# Mutating a nanobody against a cyclic nucleotide-binding domain-containing protein

The target is a cyclic nucleotide-binding domain-containing protein from Bacteria candidate phyla.

Target sequence: MVLPTAILEGSRVTEEIGGAATRTFQPGEVIFREGDDTQGEAYLVHEGTVEAWRRVDGADRLLNTLAKGDLLGEVALFREGPHSVTATAAEHVTLVVIPAHRLENMVRANPELAIGLIRQLARMAAGKDSAQGSGS

Starting nanobody, numbered sequentially along the chain: DVQLVESGGGLVQPGGSLRLSCAASESISTVPRSAWYRQGPGEQRELVAVISSLGGINYADSVKGRFTISRDNAKNMVYLLMSNLRPEDTAVYYCNRGFYSPWGQGTQVTVSS

Here is the predicted structure of the unmutated complex.
Amino acid sequence: MVLPTAILEGSRVTEEIGGAATRTFQPGEVIFREGDDTQGEAYLVHEGTVEAWRRVDGADRLLNTLAKGDLLGEVALFREGPHSVTATAAEHVTLVVIPAHRLENMVRANPELAIGLIRQLARMAAGKDSAQGSGS
Amino acid sequence: DVQLVESGGGLVQPGGSLRLSCAASESISTVPRSAWYRQGPGEQRELVAVISSLGGINYADSVKGRFTISRDNAKNMVYLLMSNLRPEDTAVYYCNRGFYSPWGQGTQVTVSS
């Protein structure tokens, strides 16, 4: 596969894990920016640490830290809007690419994934940064 | 507002070394990354080196093995040690802290034989 998104999002190579497409990122690379179109995709963190940042009063604010097993970008897909946070690779990161239609099927077939997502959203909603709960 | 000031540039012969410094006017403790960019004559600004929030480092292929990025969080400084400089490294060098800091004036590096 040609990697047109690698130039725009910093992804270098798309590889497969268990038949799913993957993307890799080097430390400091941007996965997607606040305001970017989702392009019908979300991601599952397979390796490494992803940080979600938002612009607040002209400064970067860390909203969430994501590790293996966490979903990234799914909130924007479910809200059917642009990404509301900037996601960065804090170290070497491998993401599994999840198309929107597969995400719904995966959640239906894997209740533990749904429970994990609910816990993640509940933590974001219960914090003082309840406005950030609309982001990832 | 935080201001970033680049320094350490100058005229140097091929094969020489320079150390660039990036000072911030205020303490910056939580940023997604710190980076050095450069812009040569007639070129777009390009990323040269980055250090992530967790200290992970990434370099553009054109400078790997010759340039070293580092930071001193206590002094609120970011550095770029440039070794074995080549004429194609001639550019204005800029530092950036996070995604929303304004660009500074930069520091000129000129490598000429």

Every structure and every change in binding described here is predicted rather than measured.

## CDR2 and the edge of CDR1

Q: Is T30I+S52T an upgrade on the starting design, our first incumbent?

A: No, a predicted downgrade. In CDR1, I30 rests against target W53, which threonine only grazed. In CDR2, T52 keeps serine's contacts with target P27 and A90, including a hydrogen bond to the A90 backbone. The binder shifts, but these contacts explain little, and neither mutation can be blamed alone.

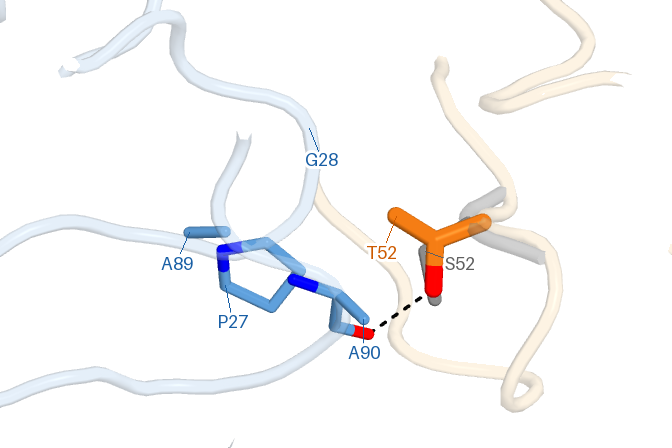
S52T beside target P27 and A90, with the old side chain gray, the new one orange and target residues blue. The close-ups each come from a single predicted structure, whose polar contacts are dashed; the description keeps to bonds found in a majority of the models.

Q: Does G56K weaken or strengthen the association?

A: Neither, in the model. Glycine hardly reaches the target, whereas lysine lies against target P27 and the oppositely charged E91. Other contacts form too, but binder L54 leaves target T49, perhaps offsetting them. The incumbent stays.

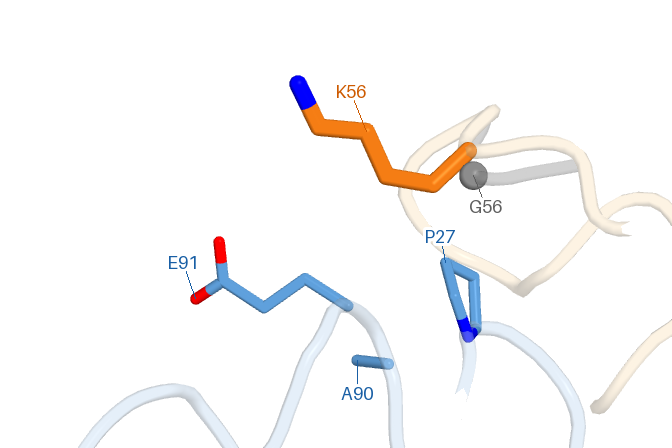
G56K with target P27, A90 and E91.

Q: Briefly, what is the expected effect of I57T?

A: Essentially none. Both side chains merely brush target P27, so the added polarity probably has little to act on.

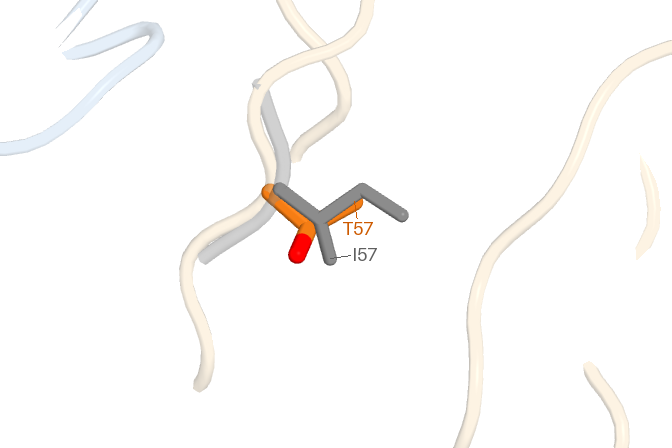
I57T, with no target residue near enough to draw.

## Contacts with the target's strands

Q: How would you rate F99Y?

A: Most likely very harmful. In CDR3, F99 nestles against target V30, D60, T86 and T88, and its backbone hydrogen-bonds to D60. With tyrosine, the binder cannot be placed reliably, suggesting that this site cannot accommodate the extra hydroxyl.

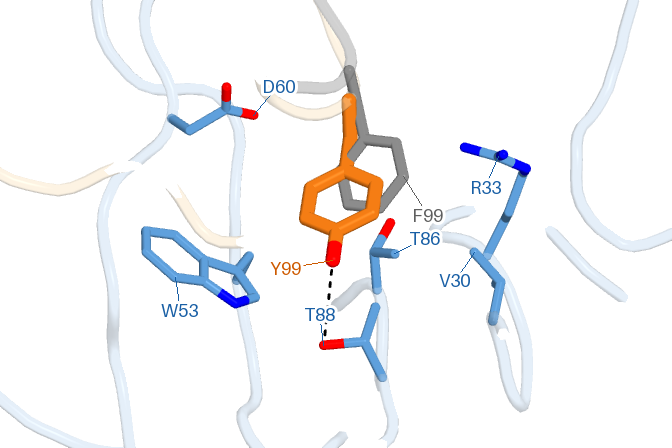
F99Y among target V30, D60, T86 and T88.

Q: Is P32L an upgrade?

A: No, a steep predicted downgrade. The CDR1 proline sits against target W53 and D60, while the leucine candidate finds no convincing placement. Proline's compact ring may both suit the flat tryptophan and hold the loop in shape.

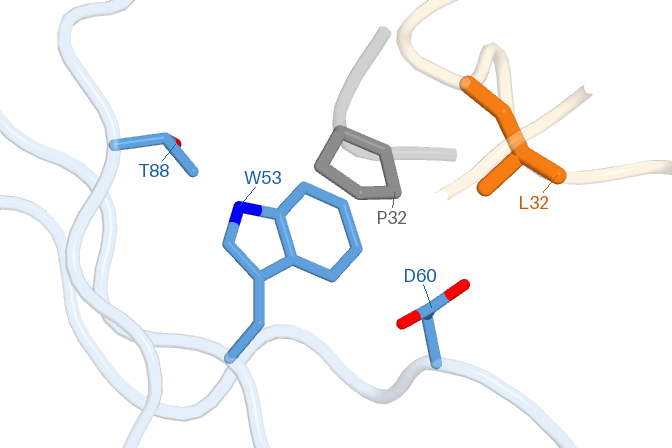
P32L, laid onto the earlier design's pose, near target W53, D60 and T88.

Q: Does F99A weaken or strengthen the association?

A: It is predicted to weaken it. Alanine retains only target T86, losing V30, T88 and D60, hydrogen bond included. A methyl group presumably cannot span the surface that the ring covered.

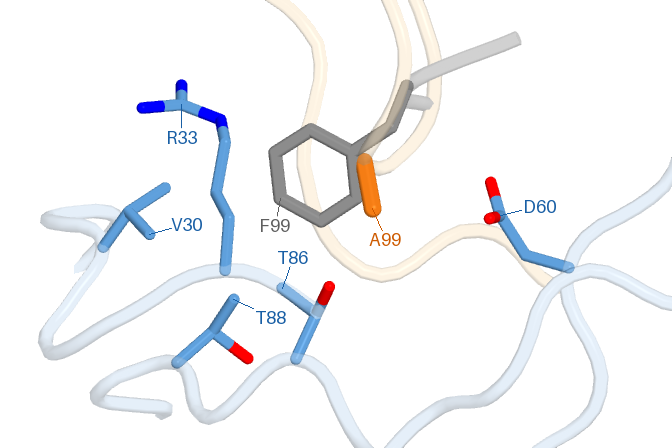
F99A with target V30, D60, T86 and T88.

Q: What effect should we expect from S53G?

A: Greatly diminished binding is expected. This CDR2 serine hydrogen-bonds to target E51, and with glycine the binding geometry becomes uncertain. The missing hydroxyl is a plausible cause, though a looser backbone could contribute.

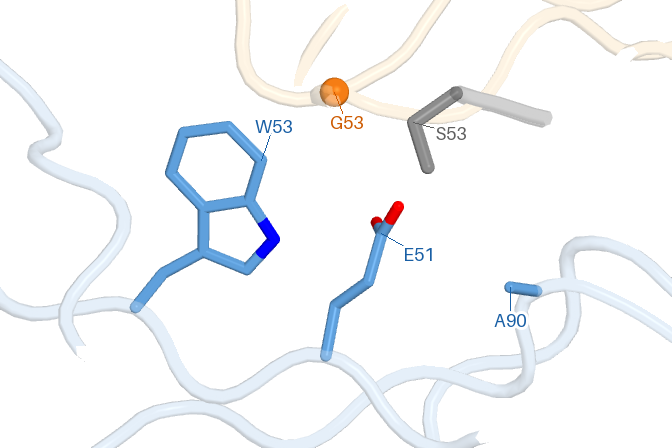
S53G near target E51, W53 and A90.

## Around target P27 and G28

Q: How would you rate S52T+G56K?

A: Neutral, most likely. T52 preserves the hydrogen bond to target A90, K56 reaches target P27 and E91, and the binder shifts, bringing its L54 against E91 too. The added contacts yield no clear gain, so the starting design remains the incumbent.

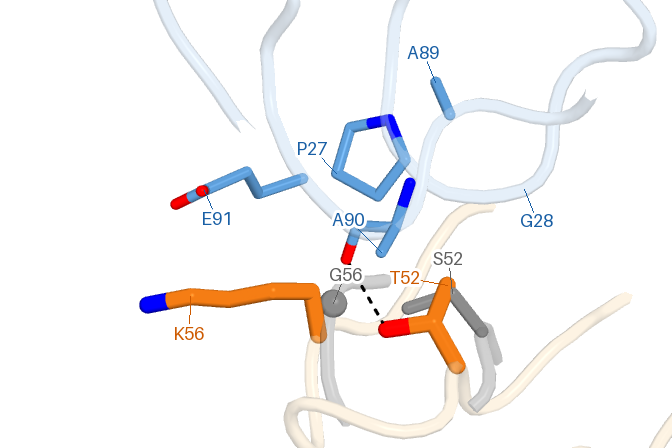
S52T+G56K with target P27, A90 and E91.

Q: Is R33F an upgrade?

A: Yes, a predicted upgrade, and it becomes the incumbent. The binder's arginine touches target G28 and hydrogen-bonds to its backbone, but lies near the target's own R33. Phenylalanine makes no lasting target contact; the binder repositions, and its Y100 gains target A59. Relief of repulsion between positive charges plausibly outweighs the lost bond.

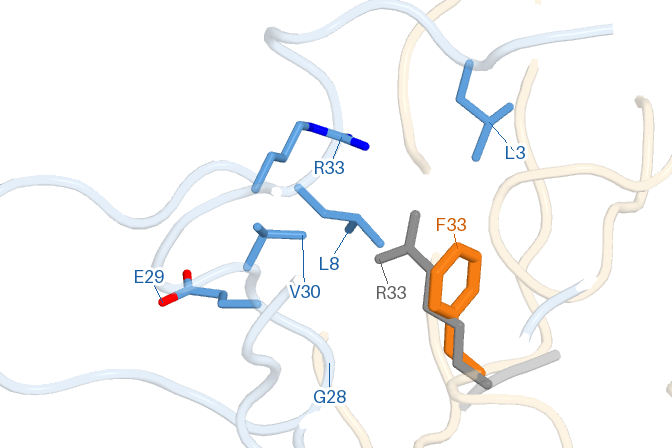
Binder R33F with target G28, V30 and R33.

Q: With F33 in place, does S52T+G56K weaken or strengthen the association?

A: It strengthens it in the model, and both mutations carry forward. Again T52 keeps serine's hold on target P27 and A90, while K56 adds packing against target P27 and E91. These contacts match the earlier attempt, so they don't explain the difference; the pair's value apparently depends on the background R33F creates.

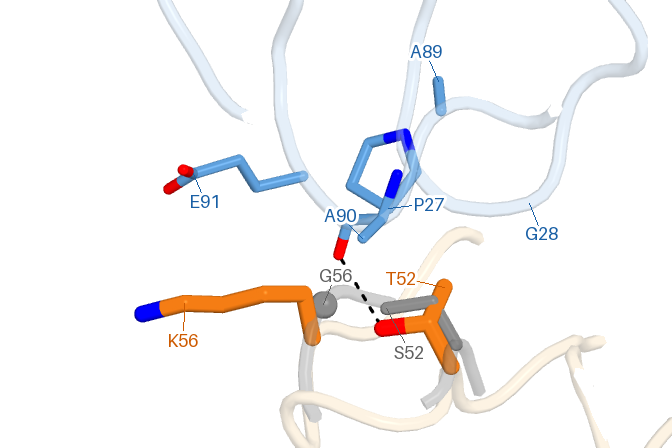
S52T+G56K beside target P27, G28, A90 and E91.

## Across the three binding loops

Q: What is the expected effect of V31M+G98R?

A: Binding is expected to fall sharply. Methionine, like valine, only skims target W53. R98 hydrogen-bonds to the backbone of target G58, where glycine just grazed target D60. Despite gains elsewhere, binder Y100 loses target G58 and A59, and binder F99 loses target V30. Disturbed CDR3 packing may be the cost, though neither mutation is tested alone.

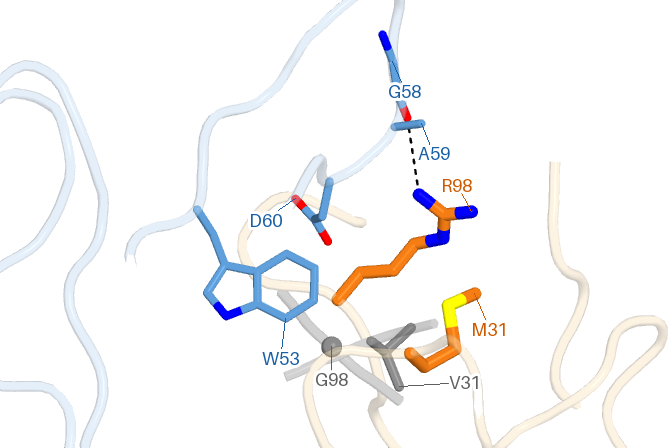
V31M+G98R with target W53, G58, A59 and D60.

Q: How would you rate V50F+L54F?

A: Severely harmful, most likely. In the incumbent's CDR2, V50 meets target G28, and L54 fits against target T49, A90 and E91. The candidate has no dependable docked arrangement, perhaps because one or both rings are too bulky.

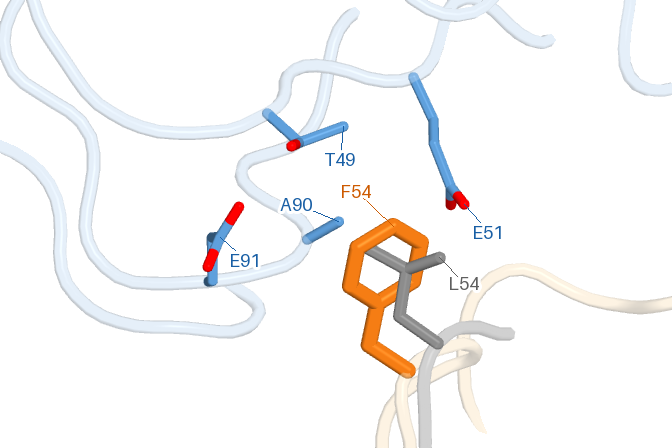
L54F among target T49, E51, A90 and E91.

Q: Is P32A+I57L an upgrade?

A: No, a computed downgrade. A32 keeps target W53 but loses D60, while L57 remains as marginal to target P27 as isoleucine. CDR3 gains target W53 but gives up V30, G58 and A59. Losing proline is the likelier cause, consistent with P32L, although the pair cannot prove it.

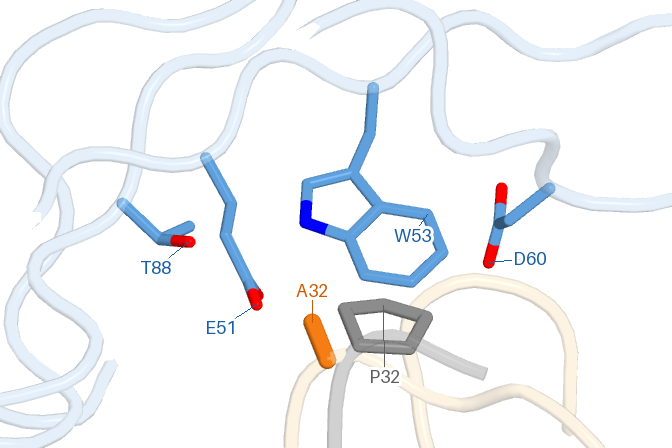
P32A near target W53 and D60.

## CDR3 along target R55 to D60

Q: Does P32F+Y100I weaken or strengthen the association?

A: It is predicted to weaken it greatly. Binder P32 contacts target W53 and D60, and Y100 spreads across target R55, G58, A59 and D60. With both replaced, no trustworthy complex emerges. Crowding in CDR1, loss of the flat ring in CDR3, or both could be responsible.

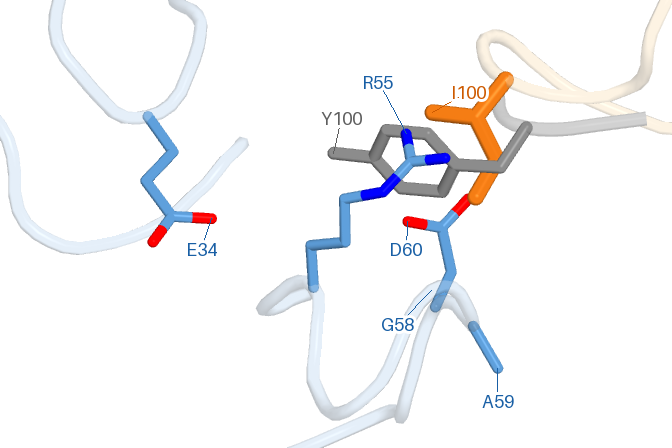
Y100I with target R55, G58, A59 and D60.

Q: What should we expect from S29N+Y100F?

A: No appreciable effect is expected. Binder position 29 has no stable target contact either way, and F100 keeps tyrosine's packing partners. The hydroxyl therefore looks dispensable, but the incumbent stays.

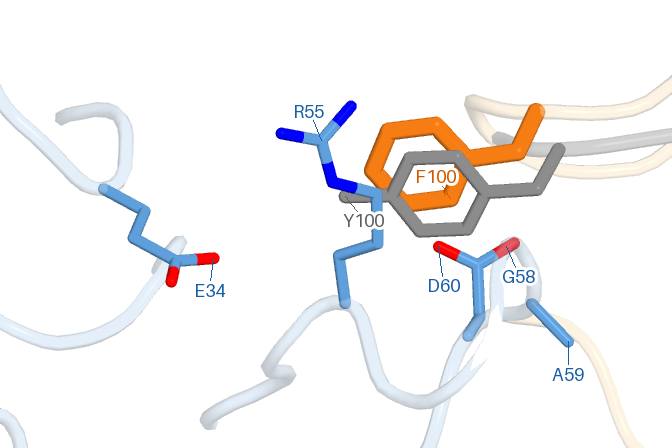
Y100F beside target R55, G58, A59 and D60.

Q: How would you rate S53I+Y100F?

A: Most likely very harmful. Isoleucine cannot supply serine's hydrogen bond to target E51, and the binder's placement becomes unreliable. Because the previous candidate tolerates Y100F, suspicion falls on S53I, echoing S53G.

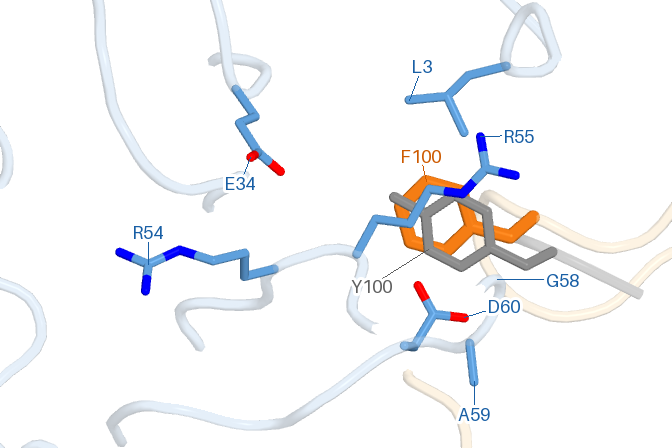
Y100F with target E34, R55 and D60.

## The rim of the interface

Q: Is T30I an upgrade on its own?

A: No, more of a predicted sidegrade. In this incumbent, binder T30 already leans on target W53, and the more hydrophobic isoleucine simply does the same. Threonine stays.

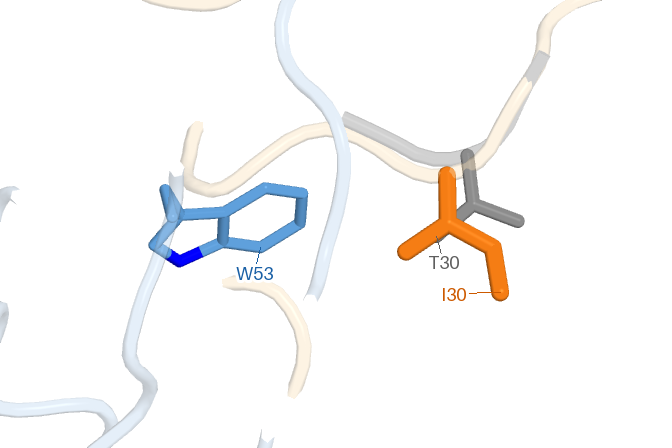
T30I beside target W53.

Q: Does S29K+I57V weaken or strengthen the association?

A: Neither, by prediction, so neither mutation is kept. K29, like serine, finds no consistent target partner, and V57 glances off target P27 as isoleucine does. Charge and size seem to matter little this far out.

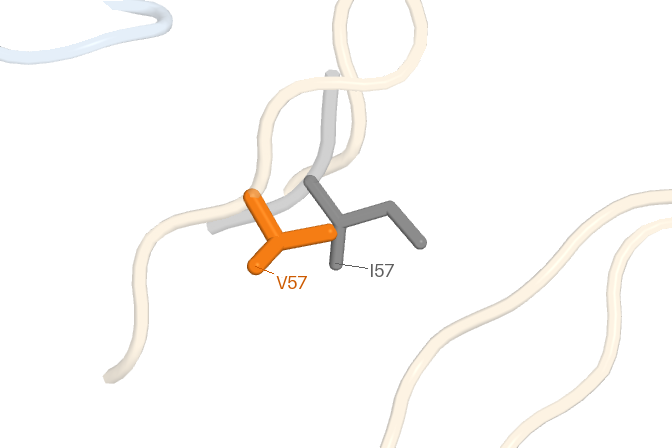
I57V, with no target residue close enough to show.

## The whole interface

The best design carries R33F+S52T+G56K and is predicted to bind far better than the start, in a confidently modelled complex.

Final sequence: DVQLVESGGGLVQPGGSLRLSCAASESISTVPFSAWYRQGPGEQRELVAVITSLGKINYADSVKGRFTISRDNAKNMVYLLMSNLRPEDTAVYYCNRGFYSPWGQGTQVTVSS

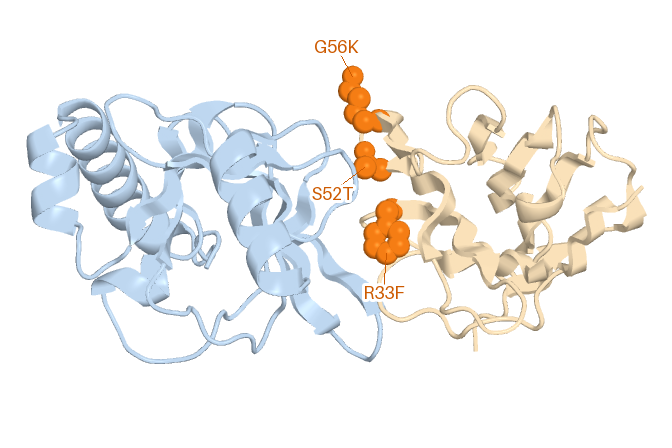
The final complex, with the target pale blue, the binder pale orange and side chains that differ from the start as orange spheres.

What, then, does this target want? In CDR3, the predictions favor phenylalanine at 99, against target V30, R33, D60, T86 and T88, and an aromatic ring at 100, either tyrosine or phenylalanine, along target R55 and G58 to D60. In CDR1, they favor proline at 32 against target W53, and uncharged phenylalanine over arginine at 33, near the target's R33.

In CDR2, they favor serine at 53 to hydrogen-bond with target E51, and keeping the aliphatic V50 and L54. Once F33 is present, they also favor T52 and K56 together, facing target P27, A90 and E91. Binder positions 29, 30 and 57 offer no gain from the mutations tried.

The predictions argue against shrinking F99 or adding a hydroxyl to it, replacing P32 or S53, and adding bulk through V50F+L54F or V31M+G98R. Above all, they favor preserving the existing fit while removing a like-charge encounter, since extra contacts alone do not reliably improve modelled binding.